# Tuning a nanobody against a DUF2442 domain-containing protein

The target, a DUF2442 domain-containing protein from Pseudomonadota: MREVVHVRRFEKLGAYRLKLQFTDGLAGEWDFSTLASDPRPVTAPFRDPAYFDKVFLDFGALTWPNGFDWSPEALHADMAAAGVLKFETAAA

The starting nanobody: QLQLVESGGGLVQAGGSLRLSCTASGSIYVAGWFRQGPGKEREFVAVIYWDSGVTYYVDSVKGRFTISRDNAKNTLYLQMNSLKSEDTAVYYCAALSVDDEWLPYWGKGTRVTVSS

Computed backbone of the complex, before any changes:
């Protein structure tokens, strides 16, 4: 767990957006709307936003009913590169 | 309870270098640097996993900044090279301890001003 980052939890924000919390304590919002225009056959259901909302966690990876998933390490790396990750603020 | 003390901030010319330090009072799971420019929200700069040494950077600092740690001194570093005026900010050290992975601790910040 400490050496391999996973999504710990998420919150749906609507319109293909999620708030993500990772097992390393970093969190951020991410816009997945590029899935709606992705030409791959496996992503075709994402043209319907109601399908996106069927997301669940499977062993720390965002997963959809047809088996499409998103690598938590790749997601974390992309969010870091974009500068959107934060340690969540909590009272000590 | 983890205490973090930053040092190393100052005034530097564009193109110059500066090294920030952050000494921790306890065990670290993951630690990083964040910065807040004038009139801006605090933003992610870099993070390092204490045991593995795996790092992540915001794209705007890749190739210029290096995050590192010294386990013996329990100290986090940020080596900042090729500094630009947009790097001007208060830099904050932050960390999660091994005892409380969900509660981040913050330093008070150290100011970096890049002139010209």

The site spans the target's N-terminus, the stretch around D24 and G25, a helix carrying H76 to A82, and the following loop with F87. Binder residues V30, F34, A94, L96, P104 and W106 gather around target F87, while binder F44, Y56 and D59 meet the helix.

Numbering is sequential along each chain, with no antibody scheme, and all swaps are in the binder. Both the structures and the binding outcomes are computed, not measured. Each mutant is built from and compared with the reference, the best design so far.

## Around target F87

The first mutant combines Y to E at position 29 with P to K at position 104. Y29 rests against target D24, and P104 against target F87. In terms of predicted binding, this is a large step backward from the reference. The complex cannot be modelled reliably, but both swaps are plausible culprits: one puts an acid beside an acid, the other a charge beside a hydrophobic ring.

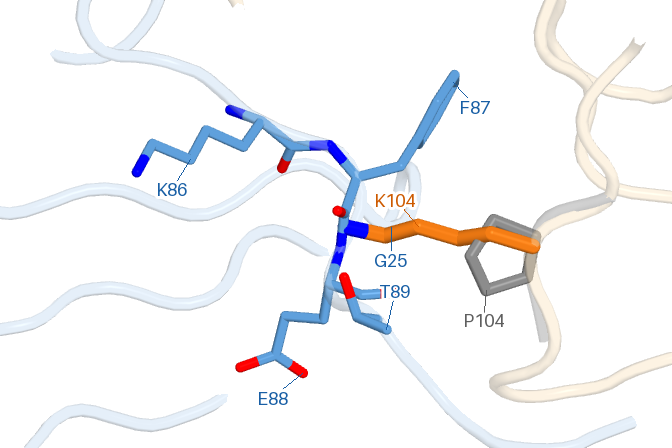
P to K at position 104 on the reference pose, with the old side chain gray, the new one orange, and target residues including F87 and E88 blue. Each close-up shows one of several predicted models, with close polar atoms joined by dashes; the discussion ignores those that don't recur across predictions.

Next come V to K at position 30 and P to T at position 104, replacing residues that both touch target F87. Against the reference, the pair likely loses on binding by a wide margin. No trustworthy pose emerges. Lysine is costly to bury and threonine adds polarity, so either could spoil the greasy surface that receives the ring.

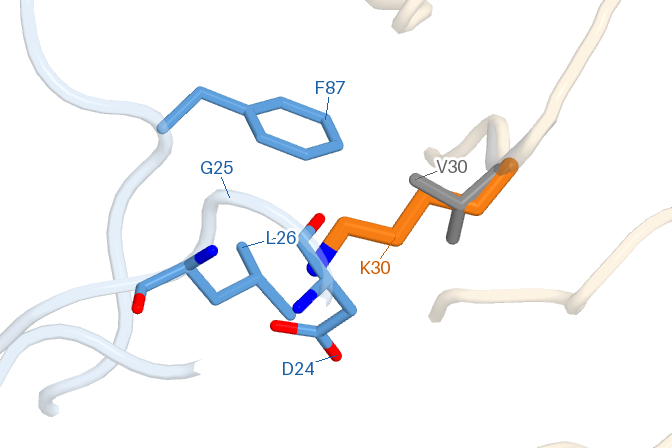
V to K at position 30, overlaid on the reference pose near target D24, L26 and F87.

Another mutant pairs G to E at position 32 with V to E at position 98. Neither original residue makes lasting contact with the target. With these swaps, binding is expected to drop sharply, and the binder's placement becomes uncertain. Lost contacts cannot explain this, though glycine may leave room that a glutamate would overfill.

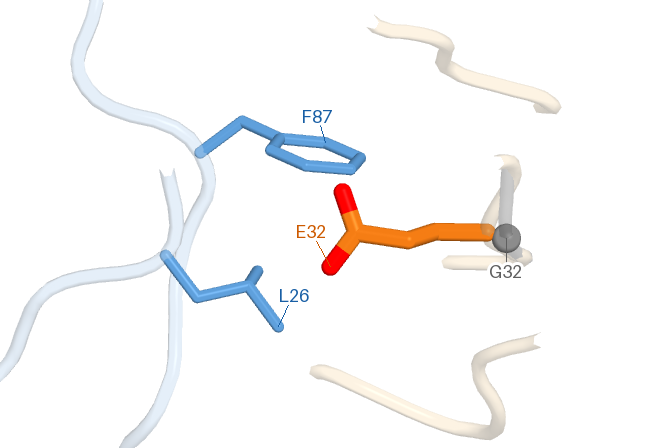
G to E at position 32, overlaid on the reference pose near target L26 and F87.

## Toward target R8 and E3

Take V to L at position 98 with W to N at position 102. V98 stays off the target, while W102 lies across target R8, F22, T23 and G25. The modelled binder holds the target about as firmly as before. L98 also stays clear, and N102 hydrogen-bonds to target R8, which may offset the lost ring packing.

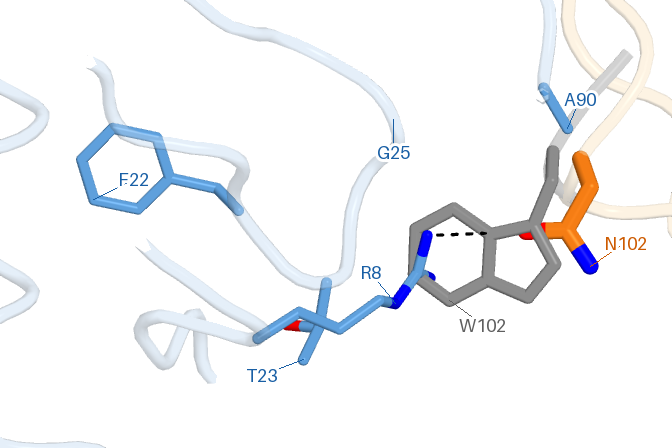
W to N at position 102, with target R8, F22, T23 and G25.

S to N at position 52 comes with V to D at position 98. S52 hydrogen-bonds to target E3, and V98 has no regular partner. For predicted binding, this is neither a gain nor a loss. N52 gives up the bond and only grazes target R2, while D98 engages nothing, suggesting that the serine's bond is dispensable here.

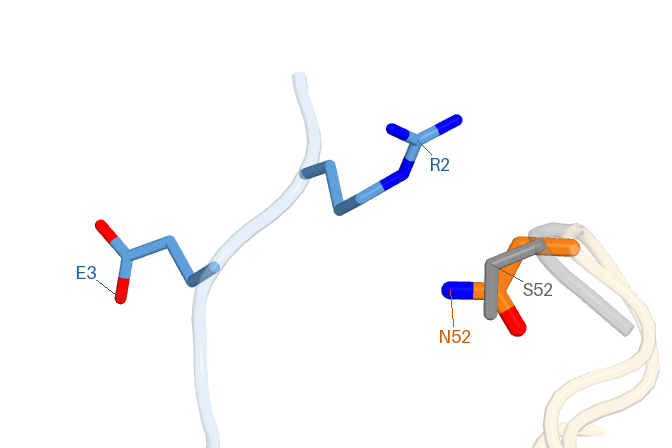
S to N at position 52, with target R2 and E3.

W to F at position 102 shrinks the ring lying on the patch by target R8, and Y to S at position 105 replaces a residue outside the interface. Against the reference, this mutant likely ties on predicted binding. F102 merely brushes target A90, and S105 stays uninvolved. The tryptophan's packing apparently adds little in this background.

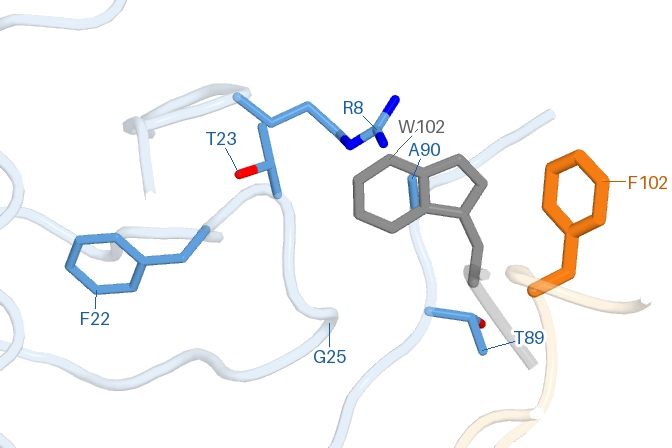
W to F at position 102, with target R8, T23, G25 and A90.

## The F87 pocket and its neighbors

Now consider D to S at position 51 with P to V at position 104. D51 sits near the like charge of target E3, and P104 touches target F87. If these swaps are applied, binding is predicted to go down. V104 still meets the ring, S51 has no stable contact, and binder S52 loses its bond to target E3. Since that bond seemed dispensable earlier, a change in loop shape or stiffness may matter more, though neither swap is isolated.

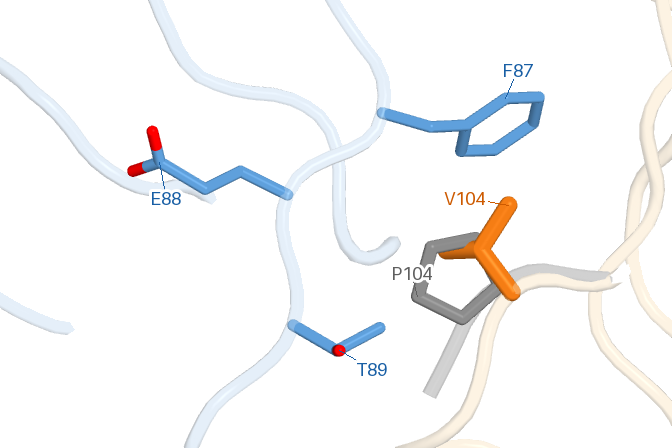
P to V at position 104, with target F87, E88 and T89.

A to D at position 94 alters another contact with target F87, alongside V to W at the non-contacting position 98. The binder is computed to hold on about as firmly as the reference. D94 still touches the ring, W98 finds no partner, and binder W102 picks up target T89. Tolerance of an acid here is surprising, and the contacts do not explain it.

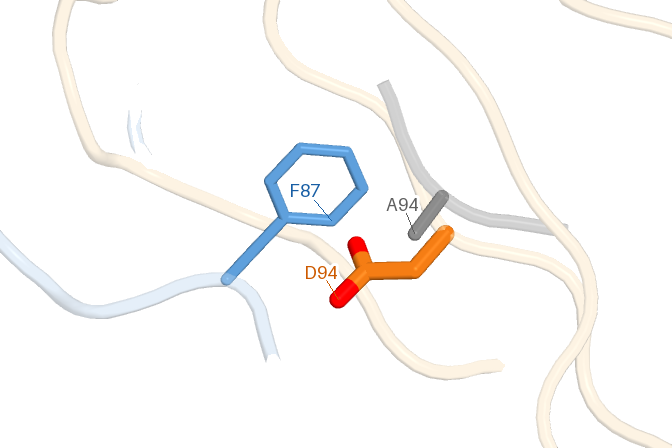
A to D at position 94, with target F87.

Y to F at position 29 is paired with L to F at position 96. Y29 leans on target D24, and L96 on target F87. In predicted binding, the result is roughly level with the reference. F29 keeps its contact, F96 extends to target D24 and G25, and binder Y49 reaches target V5. Extra contact alone evidently need not improve a design.

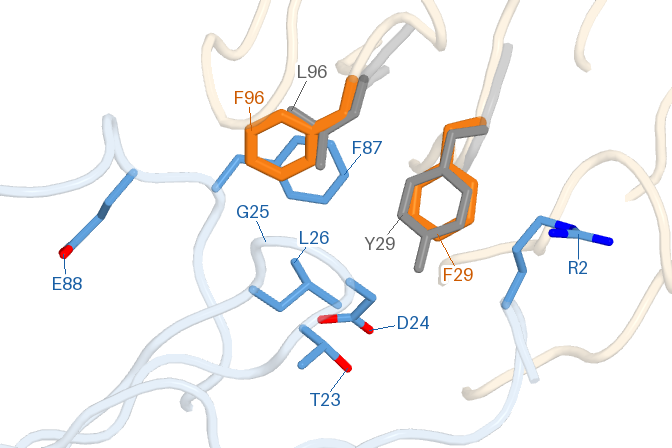
L to F at position 96 and Y to F at position 29, with target D24, G25 and F87.

V to K at position 30 returns, now with S to N at position 52. V30 touches target F87, and S52 bonds to target E3. Against the reference, this combination is predicted to lose heavily, and it has no dependable pose. N52 was tolerated earlier, whereas both mutants carrying K30 fare badly, which points to the lysine beside the target's ring.

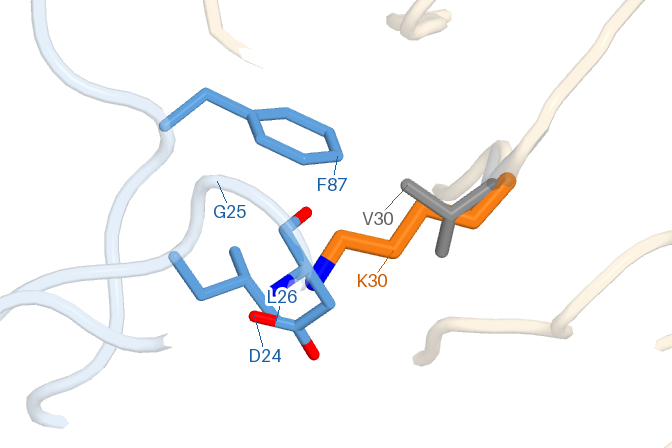
V to K at position 30, overlaid on the reference pose near target G25, L26 and F87.

## The target's N-terminus and helix

The next mutant has V to E at position 98 and L to F at position 103. Neither old residue consistently touches the target. With these swaps, binding is expected to go up, and both carry forward into a new reference. E98 forms a salt bridge with target R2, while F103 makes no steady contact. The bridge is the likelier cause, with glutamate perhaps reaching where the shorter D98 did not. This also casts suspicion on E32 in the earlier mutant containing E98.

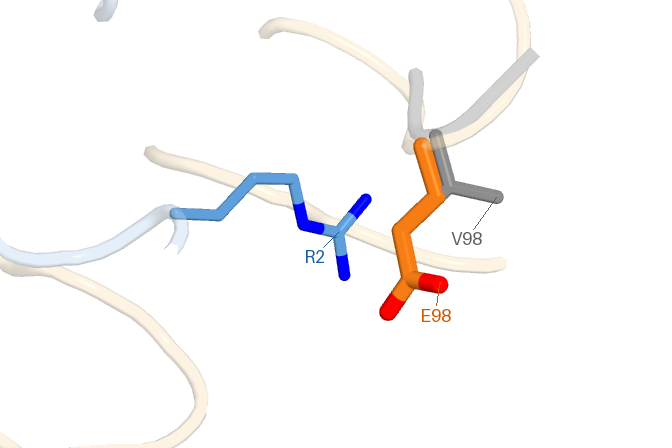
V to E at position 98, with target R2.

Y to R at position 49 is combined with Y to W at position 56. Y49 both packs against and hydrogen-bonds to target D24, and Y56 lies along the target helix at H76, A77 and A80. The modelled binder holds the target far less firmly, with no settled arrangement. Arginine might seem a natural partner for an aspartate, but it may not replace the ring's fit, and tryptophan may crowd the helix.

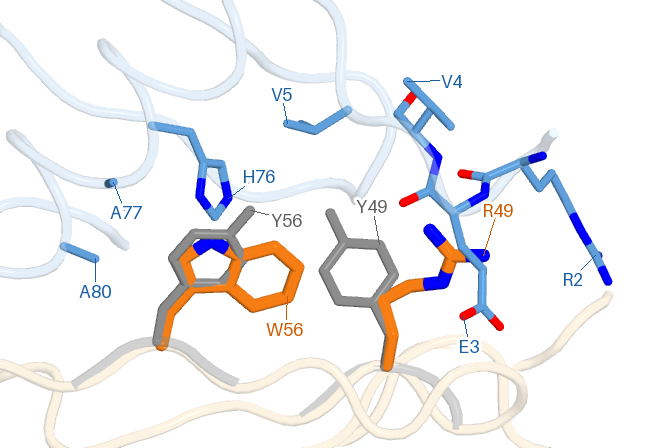
Y to W at position 56 and Y to R at position 49, overlaid on the reference pose near target E3, H76 and A80.

S to H at position 52 comes with A to L at position 94. In this reference, S52 only skims target E3, and A94 touches target F87. Predicted binding takes a large step backward, leaving the new contacts unknown. Leucine may be too bulky for a spot that accepts alanine and aspartate, although the histidine could also be responsible.

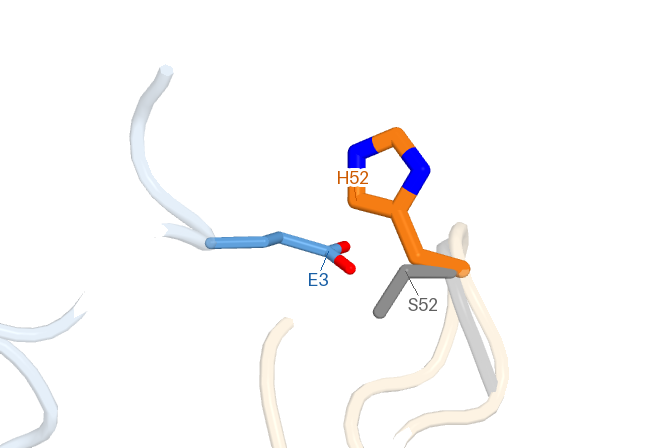
S to H at position 52, overlaid on the reference pose near target E3.

## Target T23, D24 and the C-terminal tail

Now take Y to N at position 29 with E to R at position 101. Y29 here contacts target R2 and D24 and hydrogen-bonds to the backbone of target T23, while E101 just brushes target R2. Against the reference, the pair likely wins on predicted binding, and both swaps are kept. N29 leaves the interface, R101 takes over the backbone bond, and binder F103 gains contact with target T89. Arginine's reach and positive charge may suit the area around the acidic target D24, but the swaps cannot be credited separately.

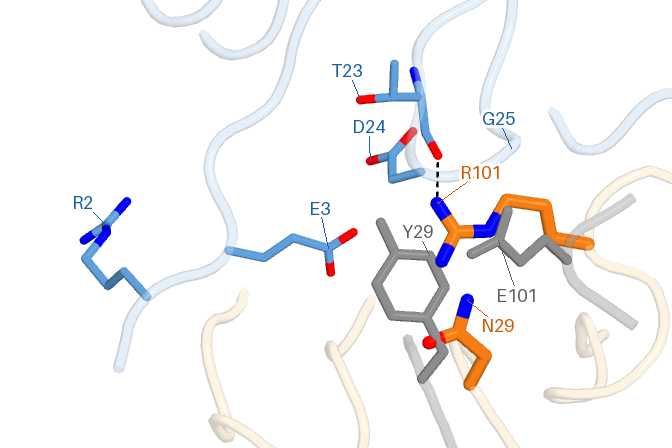
Y to N at position 29 and E to R at position 101, with target R2, T23 and D24.

A to F at position 94 is paired with W to D at position 102. A94 touches target F87. W102 now covers target R8, Q21, T23, G25 and A90, and its backbone hydrogen-bonds to that of A90. If these swaps are made, binding is predicted to fall steeply, and no convincing complex results. Crowding at position 94 would fit the leucine result, and losing the tryptophan's broad surface may add to it.

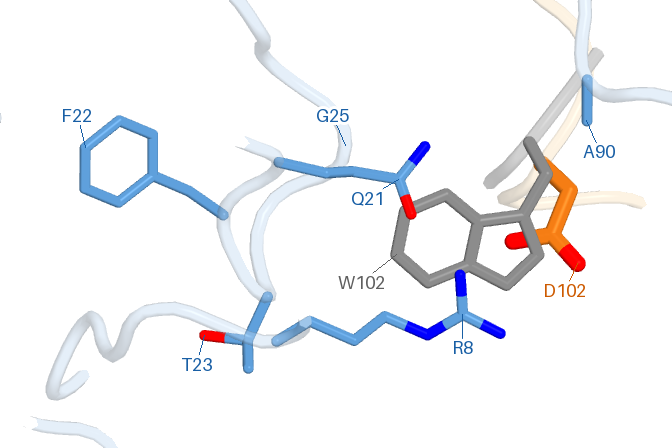
W to D at position 102, overlaid on the reference pose near target R8, Q21, T23 and A90.

Next are L to R at position 96 and F to T at position 103. L96 sits against target G25 and F87, and F103 against target T89. The binder's computed grip is much weaker. R96 keeps the packing and adds hydrogen bonds to the backbone of target G25 and E88, while T103 loses contact. Those bonds may not repay the cost of pulling a charge out of water, and threonine may support the loop less well.

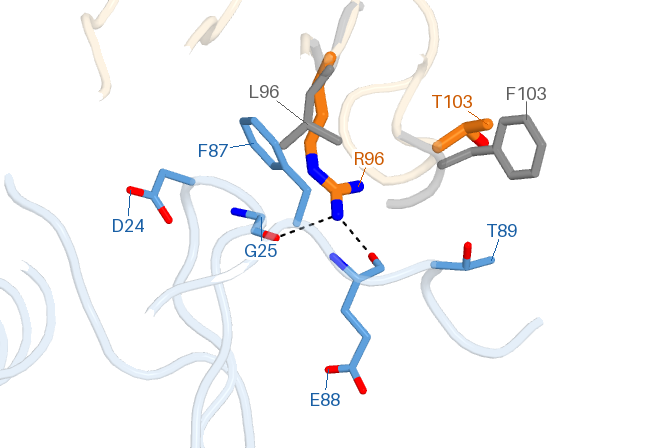
L to R at position 96 and F to T at position 103, with target G25, F87, E88 and T89.

W to L at position 102 and F to M at position 103 replace the ring spanning target R8, T23 and A90 and the ring on target T89. In terms of predicted binding, this is a major setback. L102 retains only target A90, M103 disengages, and binder R101 loses its bond to target T23. The tryptophan may help position R101, which would explain why it was replaceable before that arginine arrived.

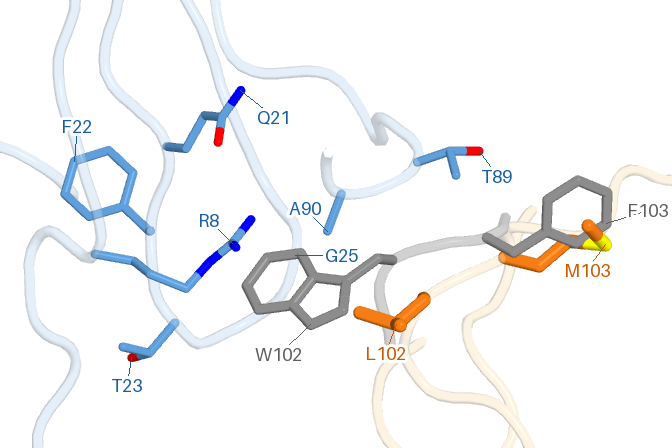
W to L at position 102 and F to M at position 103, with target R8, T23, T89 and A90.

Y to K at position 49 comes with R to L at position 101. Y49 hydrogen-bonds to target D24, and R101 to the backbone of target T23. Against the reference, the mutant is expected to lose badly, and its placement is unresolved. Leucine's side chain cannot donate the arginine's bond. Both mutants with a positive residue at position 49 also fare poorly, hinting that the tyrosine matters.

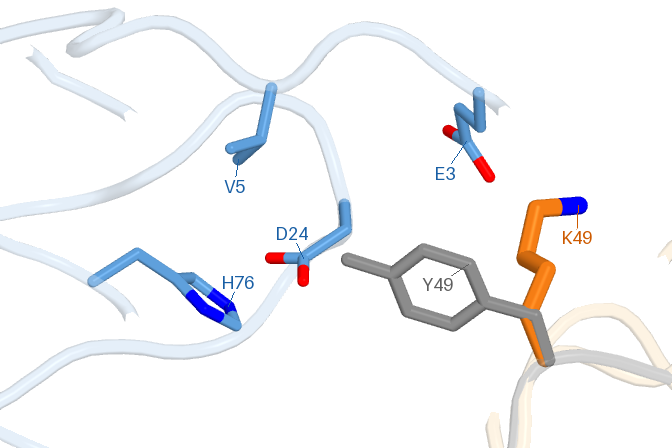
Y to K at position 49, overlaid on the reference pose near target E3, D24 and H76.

E to V at position 98 and F to L at position 103 restore the starting residues. In this reference, E98 no longer holds its salt bridge, and F103 rests on target T89. With these swaps, predicted binding goes up, and the mutant becomes the reference. V98 stays off the target, and L103 only grazes target T89. Elsewhere, binder Y49 bonds to target H76, binder S52 bonds to target E3 and binder V54 meets target M1, while binder V47 leaves target L26. The benefit looks indirect, perhaps a small shift in how the binder sits.

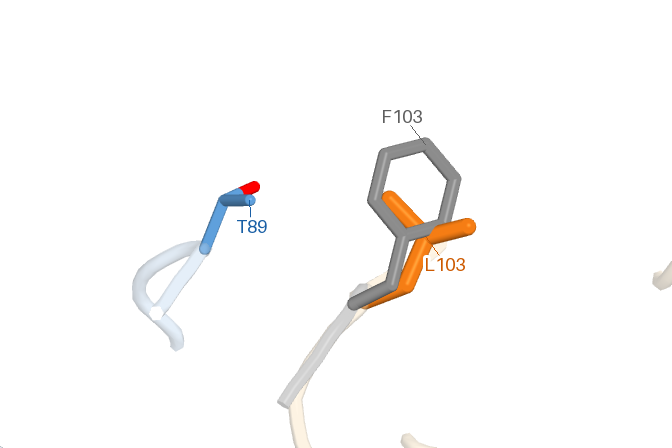
F to L at position 103, with target T89.

## The whole interface

The best design overall is this last reference: QLQLVESGGGLVQAGGSLRLSCTASGSINVAGWFRQGPGKEREFVAVIYWDSGVTYYVDSVKGRFTISRDNAKNTLYLQMNSLKSEDTAVYYCAALSVDDRWLPYWGKGTRVTVSS

It is predicted to bind far better than the start, yet differs only by Y to N at position 29 and E to R at position 101.

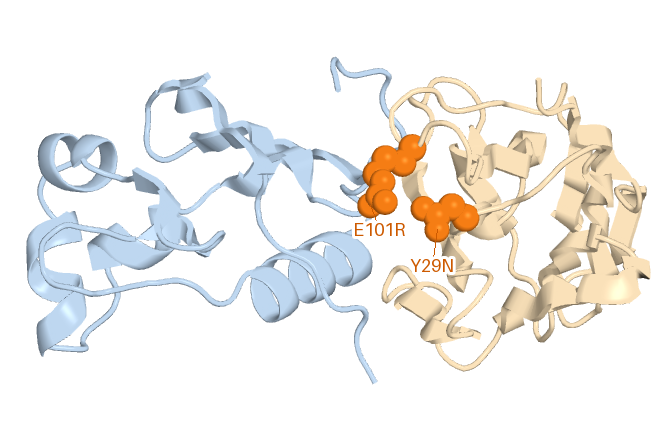
The final complex, with the target pale blue, the binder pale orange and side chains that differ from the start as orange spheres.

The predictions favor a mostly hydrophobic pocket for target F87, built from binder V30, F34, V47, A94, L96 and P104, with position 94 kept small. Along the target helix, the best design keeps aromatic F44 and Y56 and a backbone bond from D59. Binder Y49 supplies both a ring and a hydroxyl that bonds to target D24 and H76. Near target T23, the preferred combination is a small polar residue at position 29, arginine at 101 to reach the target backbone, and tryptophan at 102 to span target R8 and the tail.

They argue against positive charge at binder positions 30, 49, 96 and 104, bulk at 32 and 94, and shrinking W102 once R101 is present. Those warnings are inferences from paired swaps, and lysine at position 30 is among the best supported. Position 98 accepts many side chains, but the same swaps at 98 and 103 help in one background and hurt in another, so earlier choices deserve rechecking when their neighbors change.